Side-chain substitutions in a minibinder against UPF0102 protein RS24_01675

The target was UPF0102 protein RS24_01675, from Alphaproteobacteria: MIFTEKKKLQNKKIQAYRRGIRAEIVAGLYLSVTGWRVLVWRWKCPLGEIDLVAKRGKIISFIEVKARRNEQAAIDSITAHQWRRISNAADLFMARHGQYADCSWRFDAIIIVPRKWPRRFKNMWLD

The starting design was a 91-residue minibinder: MRYLSMFLQSKSDPDKDHQVSFLIKKNGMIIKPSDGSPSKYVKTSEEAYKYIKELAEKVDGEFEYLESEEAFKEFFELAIEELDKLLEKLQ

Folding the sequences together gives this model.
Amino acid sequence: MIFTEKKKLQNKKIQAYRRGIRAEIVAGLYLSVTGWRVLVWRWKCPLGEIDLVAKRGKIISFIEVKARRNEQAAIDSITAHQWRRISNAADLFMARHGQYADCSWRFDAIIIVPRKWPRRFKNMWLD
Amino acid sequence: MRYLSMFLQSKSDPDKDHQVSFLIKKNGMIIKPSDGSPSKYVKTSEEAYKYIKELAEKVDGEFEYLESEEAFKEFFELAIEELDKLLEKLQ
């Protein structure tokens, strides 16, 4: 109750932050129920950050999550600069986690549109 | 399995990541640290927050995006809620 009252006094910036967390949770759970092991949520390093890292068999997927009113708006919101930063962070992830040395990896997006099933777009960045 | 995982980052060794996994259940979650600490079934966000704080203190570390109590409790509640919704859609 007291926690909820403090949230009512917070600004729109905090509401936008919570919507981003919800989308990432939804994306992570979607991966989990569709056969992927979510290795980490919100991996951050000096080179950048990655919303989700997931593994299925010998494939690691580095995932950017976007929640928008429609798919095209979500896809358009991920810039080449952002993918380059994600790719740099992924290189460091693979260097630090030698247990995955035999895995291939790719860069995917998960798009969350209201009232629709999450949709994954494969190979959004060629490294 | 219905996992979400995070890294607990040590302040004394920032290159060392310690994975903590959250296995989402209908009535709570199992917190599974990777450092030999015990797995713990927690049914409330208060119990869950208490345990992750103990894990973080053990290594003088922090969870970057869930450092606040408010943010972690929201994560706890949202994860359980959204799991139910997703499983319903798979039917």
């Amino acid at each position: 109750m007291i926690f909820t009252e403090k949230k009512k006094l917070q600004n729109k910036k905090i509401q936008a932050y919570r919507r981003g967390i919800r989308a990432e949770i939804v994306a992570g759970l979607y991966l989990s129920v569709t056969g992927w092991r979510v290795l980490v949520w919100r991996w951050k390093c000096p080179l950048g950050e990655i919303d989700l890292v997931a593994k299925r068999g010998k494939i690691i997927s580095f995932i950017e999550v976007k929640a928008r009113r429609n798919e095209q708006a979500a896809i358009d919101s991920i810039t080449a600069h952002q993918w380059r930063r994600i790719s740099n962070a992924a290189d460091l992830f693979m260097a630090r986690h030698g247990q995955y040395a035999d895995c291939s990896w790719r860069f995917d997006a998960i798009i969350i549109v209201p009232r629709k099933w999450p949709r994954r777009f494969k190979n959004m960045w060629l490294d | 399995m219905r996992y979400l995982s995070m890294f607990l980052q040590s302040k004394s060794d920032p290159d060392k990541d310690h994975q903590v996994s959250f296995l989402i259940k209908k009535n709570g979650m199992i917190i599974k640290p990777s450092d030999g600490s015990p797995s713990k079934y927690v049914k409330t966000s208060e119990e869950a927050y208490k345990y992750i704080k103990e894990l973080a203190e053990k290594v003088d570390g922090e969870f970057e995006y869930l450092e606040s109590e408010e943010a972690f409790k929201e994560f706890f509640e949202l994860a359980i809620e959204e799991l139910d919704k997703l499983l319903e859609k798979l039917q």

The site combined a target strand, around Val38 to Trp41, with a helix running from Tyr17 to Val33. The binder's first strand paired with the former, and its second helix lay along the latter. All structures and effects on binding were computed, not measured, and reflect how a predictive model judged the interface. Each step modified the best design so far, called the incumbent.

The first step, L4E, replaced a binder strand leucine that rested against target Ile25 and Gly28. The variant was expected to bind more weakly than the starting design. It could not be placed reliably on the target, plausibly because burying a carboxylate in a nonpolar patch is costly.

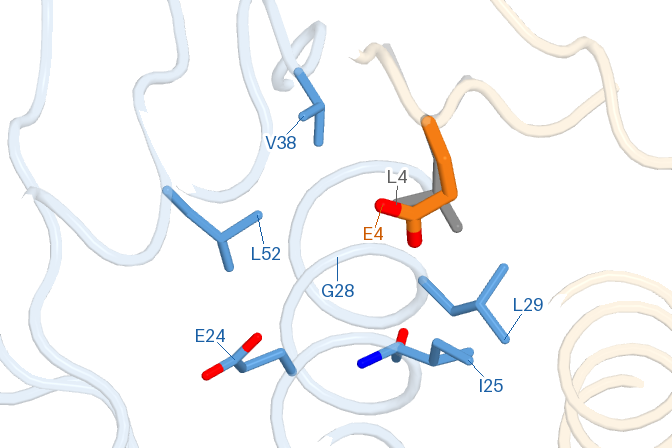
L4E near target Ile25, Gly28 and Val38, with the old side chain gray, the new one orange and target residues blue. In every panel, a dashed line is a polar contact in that particular model; a bond that most other predictions lack is treated as absent in the text.

S5I changed the next binder residue, which hydrogen-bonded to the backbone of target Val38 and Trp41. In the prediction, this mutant looked like a step backward. No dependable binding arrangement emerged, suggesting that a branched side chain did not fit where the strands met.

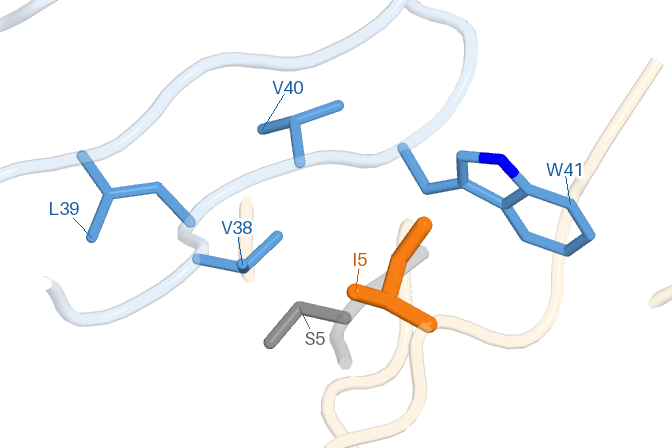
S5I beside target Val38 to Trp41.

S5G revisited that serine, together with E64K, at a loop glutamate salt-bridged to target Lys44. The pair seemed to leave predicted affinity higher, and the variant became the incumbent. Binder Gly5 made backbone-to-backbone hydrogen bonds with both target Val38 and Trp41, while Lys64 only grazed target Lys44. Glycine may have allowed closer strand pairing, although neither substitution was tested alone.

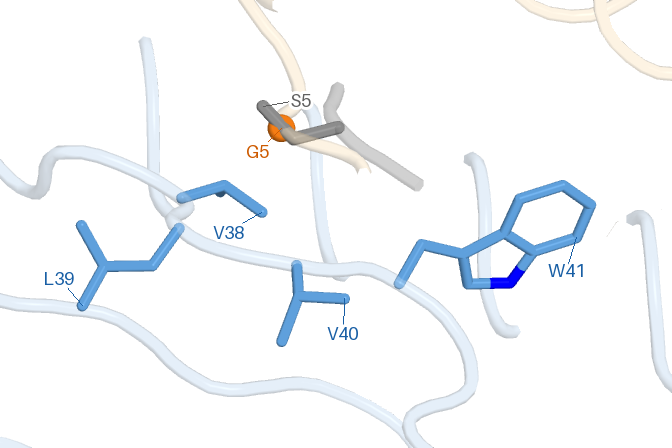
S5G beside target Val38 to Trp41.

F7H and Q19I altered a phenylalanine lying against target Val40, Phe93 and His97, and a glutamine bonded to the backbone of target Leu39. Binding was expected to be weaker than the incumbent's. The histidine touched target Trp43 instead, and the isoleucine met Val40. Either the lost aromatic packing or the lost hydrogen bond could have been responsible.

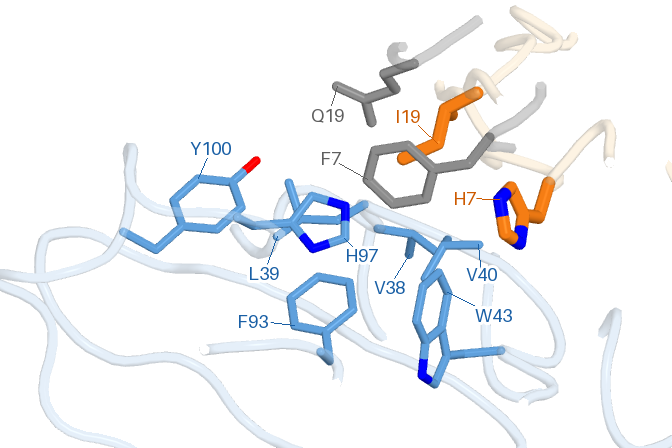
F7H and Q19I among target Leu39, Val40, Trp43 and Phe93.

The next step combined G5A, P14W, L78R and L83M. Binder Gly5 paired with the target strand and Leu78 lay against target Arg22 and Ile25, whereas Pro14 and Leu83 made only glancing contact. The modelled mutant looked like a large step backward. It had no reliable placement, so the cause was unclear, though an arginine facing target Arg22 could have introduced repulsion.

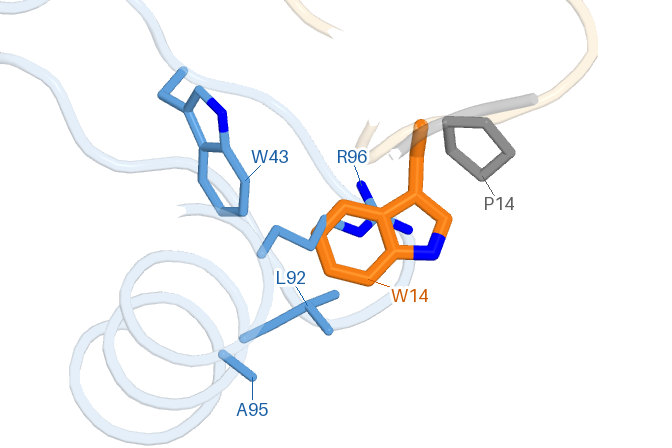
P14W near target Trp43 and Arg96, with the variant laid onto the earlier design's pose.

F7T again replaced the phenylalanine by target Val40, Phe93 and His97, while K89W replaced a lysine resting on target Trp117. Together they appeared to lower computed affinity. The tryptophan kept the lysine's partner, but the threonine merely brushed Val40, pointing to the missing ring as the likelier cause.

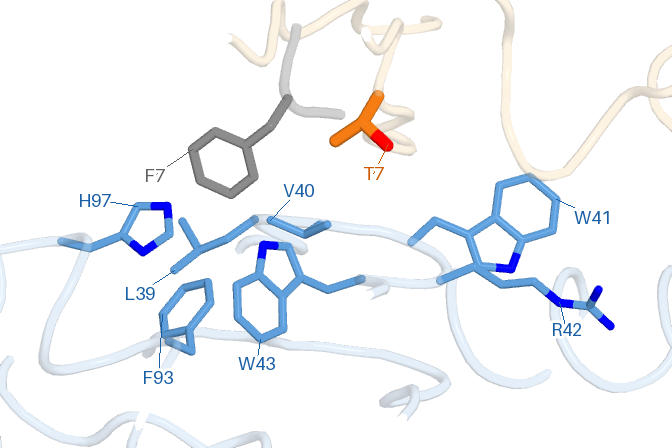
F7T near target Val40, Phe93 and His97.

L78I exchanged the binder leucine against target Arg22 and Ile25 for its isomer. Binding was expected to be stronger than the incumbent's, and the substitution was kept. Isoleucine touched the same residues, so the contacts did not explain the gain.

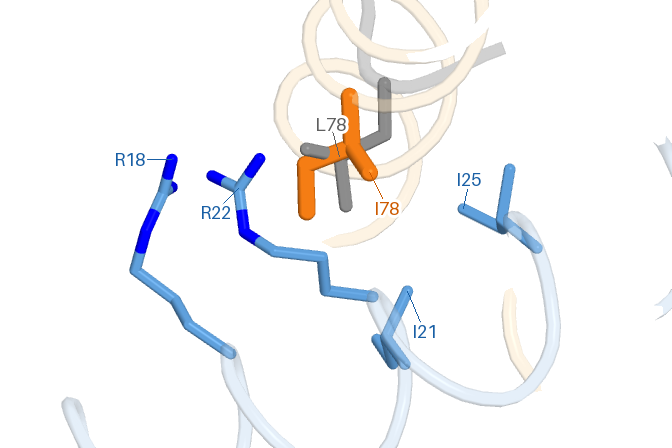
L78I facing target Arg18, Ile21, Arg22 and Ile25.

R2F, Y3Q, D60N and E74D came together. Binder Arg2 skimmed target Ser32, to which Tyr3 bonded through its backbone; Asp60 had no steady partner, and Glu74 formed a salt bridge with target Arg18. The mutant looked like a large predicted improvement and became the incumbent. Phe2 now covered target Leu29, Ser32 and Val33, Gln3 bonded to the backbone of target Val38, Asp74 retained the bridge, and Asn60 remained unengaged. The new packing and hydrogen bond offered the likeliest explanation, but credit could not be divided.

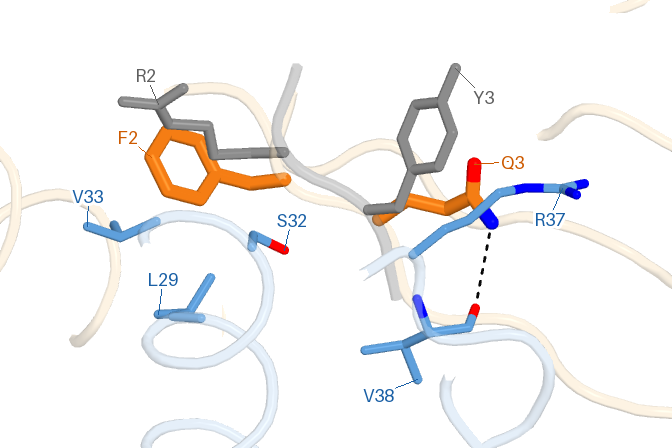
Y3Q and R2F near target Leu29, Ser32, Val33 and Val38.

F7Y, Q9Y, Y65A and E82S followed. Binder Phe7 occupied its largely aromatic patch, and Gln9 hardly reached the target. Tyr65 contacted target Arg42, Lys44 and Glu49, and Glu82 bridged to target Arg22. Predicted affinity seemed to stay about where it was, so the incumbent stood. Tyr9 and Ala65 made hydrogen bonds involving target Lys44 and Arg42, respectively, perhaps offsetting reduced packing at Tyr7 and the bridge lost at Ser82.

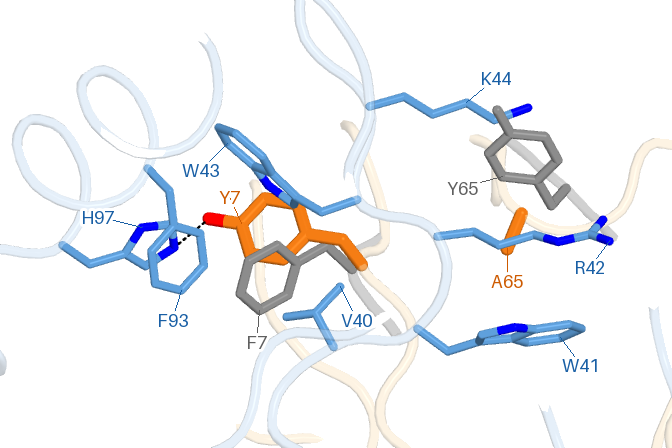
F7Y and Y65A near target Arg42, Trp43, Lys44 and His97.

Q3Y, Y65F, F75V and I78F changed the binder's hydrogen-bond partners for target Val38 and Glu49, along with two helix residues resting on target Ile25. Binding was expected to be far weaker than the incumbent's. All four new residues still touched the target, but both hydrogen bonds disappeared. Those losses, or a poorer fit of the resized side chains around Ile25, may have mattered.

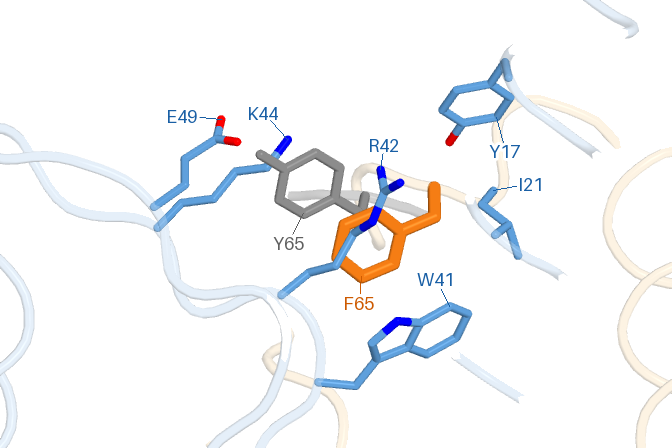
Y65F near target Tyr17, Trp41, Arg42 and Glu49.

V42A altered a binder residue with no lasting target contact, and Y65S replaced the tyrosine against target Arg42, Lys44 and Glu49. The modelled mutant looked like an improvement, and both substitutions were carried forward. Ser65 hydrogen-bonded to the backbone of target Trp41 and Arg42, and binder Glu67 gained a salt bridge to target Lys44. A short polar side chain probably suited this exposed backbone, though V42A may also have contributed.

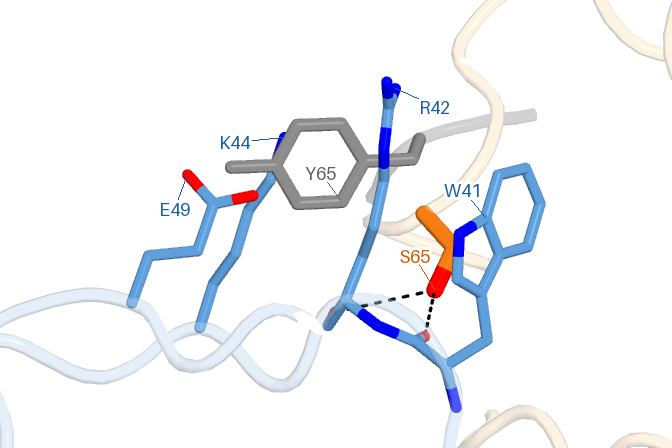
Y65S beside target Trp41, Arg42, Lys44 and Glu49.

L86F enlarged a binder leucine nestled among target Leu29, Val33 and Trp117. It appeared to leave predicted affinity lower. The ring kept those partners, but binder Phe2 lost target Val33 and Gln3 lost its hydrogen bond, as though the added bulk had displaced the first strand.

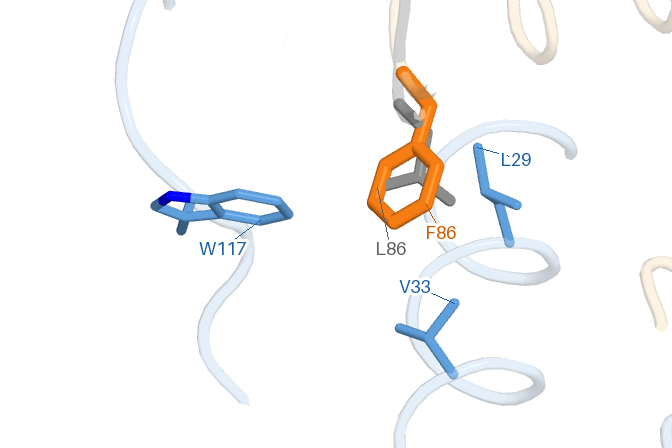
L86F among target Leu29, Val33 and Trp117.

Q3A, F7W, S65R and D74Y replaced two side chains bonded to target backbone, the ring by target Phe93, and the acid paired with target Arg18. Much weaker binding was expected. Arg65 gained a salt bridge to target Glu49 but approached the like charge of Arg42, while Trp7 lacked contact with target Val40 and Phe93. The bonds to target Val38 and the bridge to Arg18 also vanished, so several losses probably accumulated.

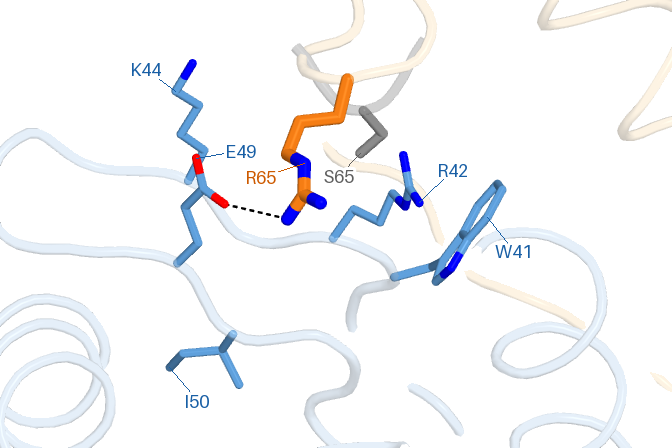
S65R near target Arg42, Lys44 and Glu49.

I24W changed a residue of the binder's second strand that scarcely touched target Leu29. In the prediction, it looked like a setback. The tryptophan packed against target Ile25 and Leu29, so the added contacts did not account for the result; crowding was one possibility.

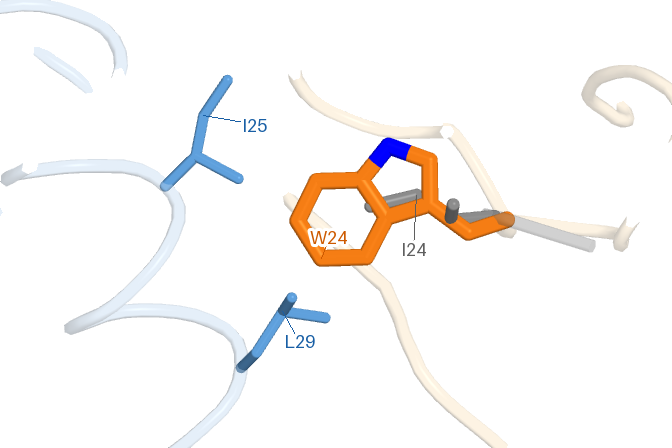
I24W beside target Ile25 and Leu29.

G5F, Q9D, L66I and A79L altered the strand-pairing glycine, a peripheral glutamine, a leucine on target Trp41 and an alanine on target Ile25. They seemed to leave computed affinity far lower. No trustworthy complex was obtained. Bulk at binder position 5 was a reasonable suspect, given S5I, but was not isolated here.

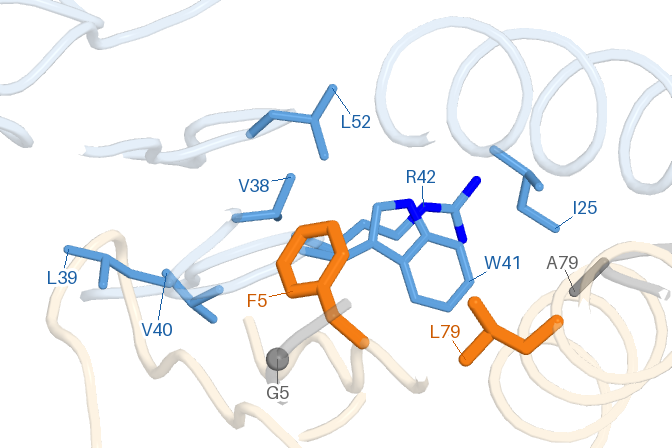
G5F and A79L near target Ile25, Val38 and Trp41, with the variant laid onto the earlier design's pose.

Q19I and E82D replaced the glutamine bonded to target Leu39 and the glutamate against target Arg22 and Val26. Binding was expected to be far weaker than the incumbent's. The aspartate kept the salt bridge but no longer reached Val26, and the isoleucine traded the hydrogen bond for contact with target Val40. Binder Phe7 lost that same valine, suggesting competition for space.

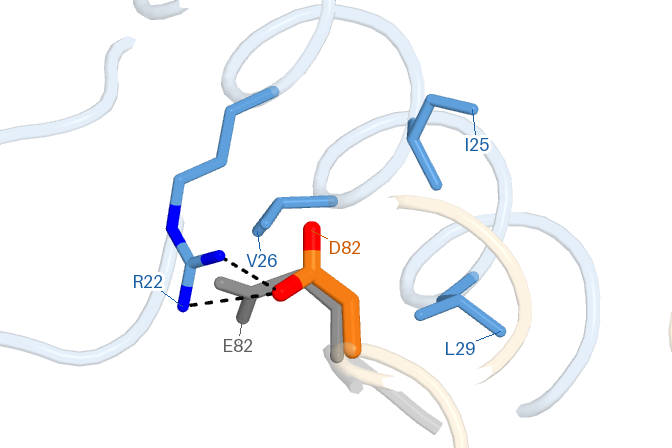
E82D near target Arg22, Ile25 and Val26.

The best design overall carried R2F, Y3Q, S5G, V42A, D60N, E64K, Y65S, E74D and L78I. Its interface was confidently modelled, and it was predicted to bind far better than the starting design: MFQLGMFLQSKSDPDKDHQVSFLIKKNGMIIKPSDGSPSKYAKTSEEAYKYIKELAEKVNGEFKSLESEEAFKDFFEIAIEELDKLLEKLQ

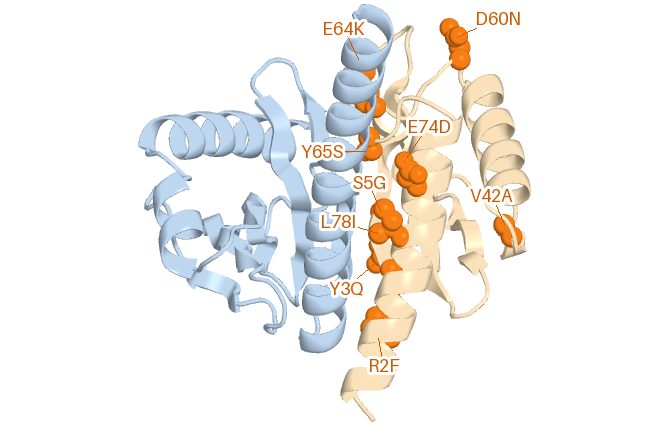
The final complex, with the target pale blue, the binder pale orange and side chains that differ from the start as orange spheres.

The predictions favored a binder that satisfied the exposed backbone of target Val38 to Arg42, using glycine at position 5 and hydrogen-bonding side chains at Gln3, Gln19 and Ser65. Nonpolar packing flanked this pairing: binder Phe2 and Leu4 met the target helix, and Phe7 met the patch around target Phe93. On the binder helix, the preferred design set Phe75, Ile78 and Ala79 around target Ile25, Leu86 by target Trp117, and Asp74 and Glu82 opposite target Arg18 and Arg22. Many of these preferences rested on grouped substitutions.

Single substitutions argued against an acid at binder position 4, a bulky branched residue at 5, and large rings at 24 or 86. Less directly, the predictions also discouraged replacing Phe7 or giving up the hydrogen bonds of Gln3 and Gln19 for extra nonpolar contact.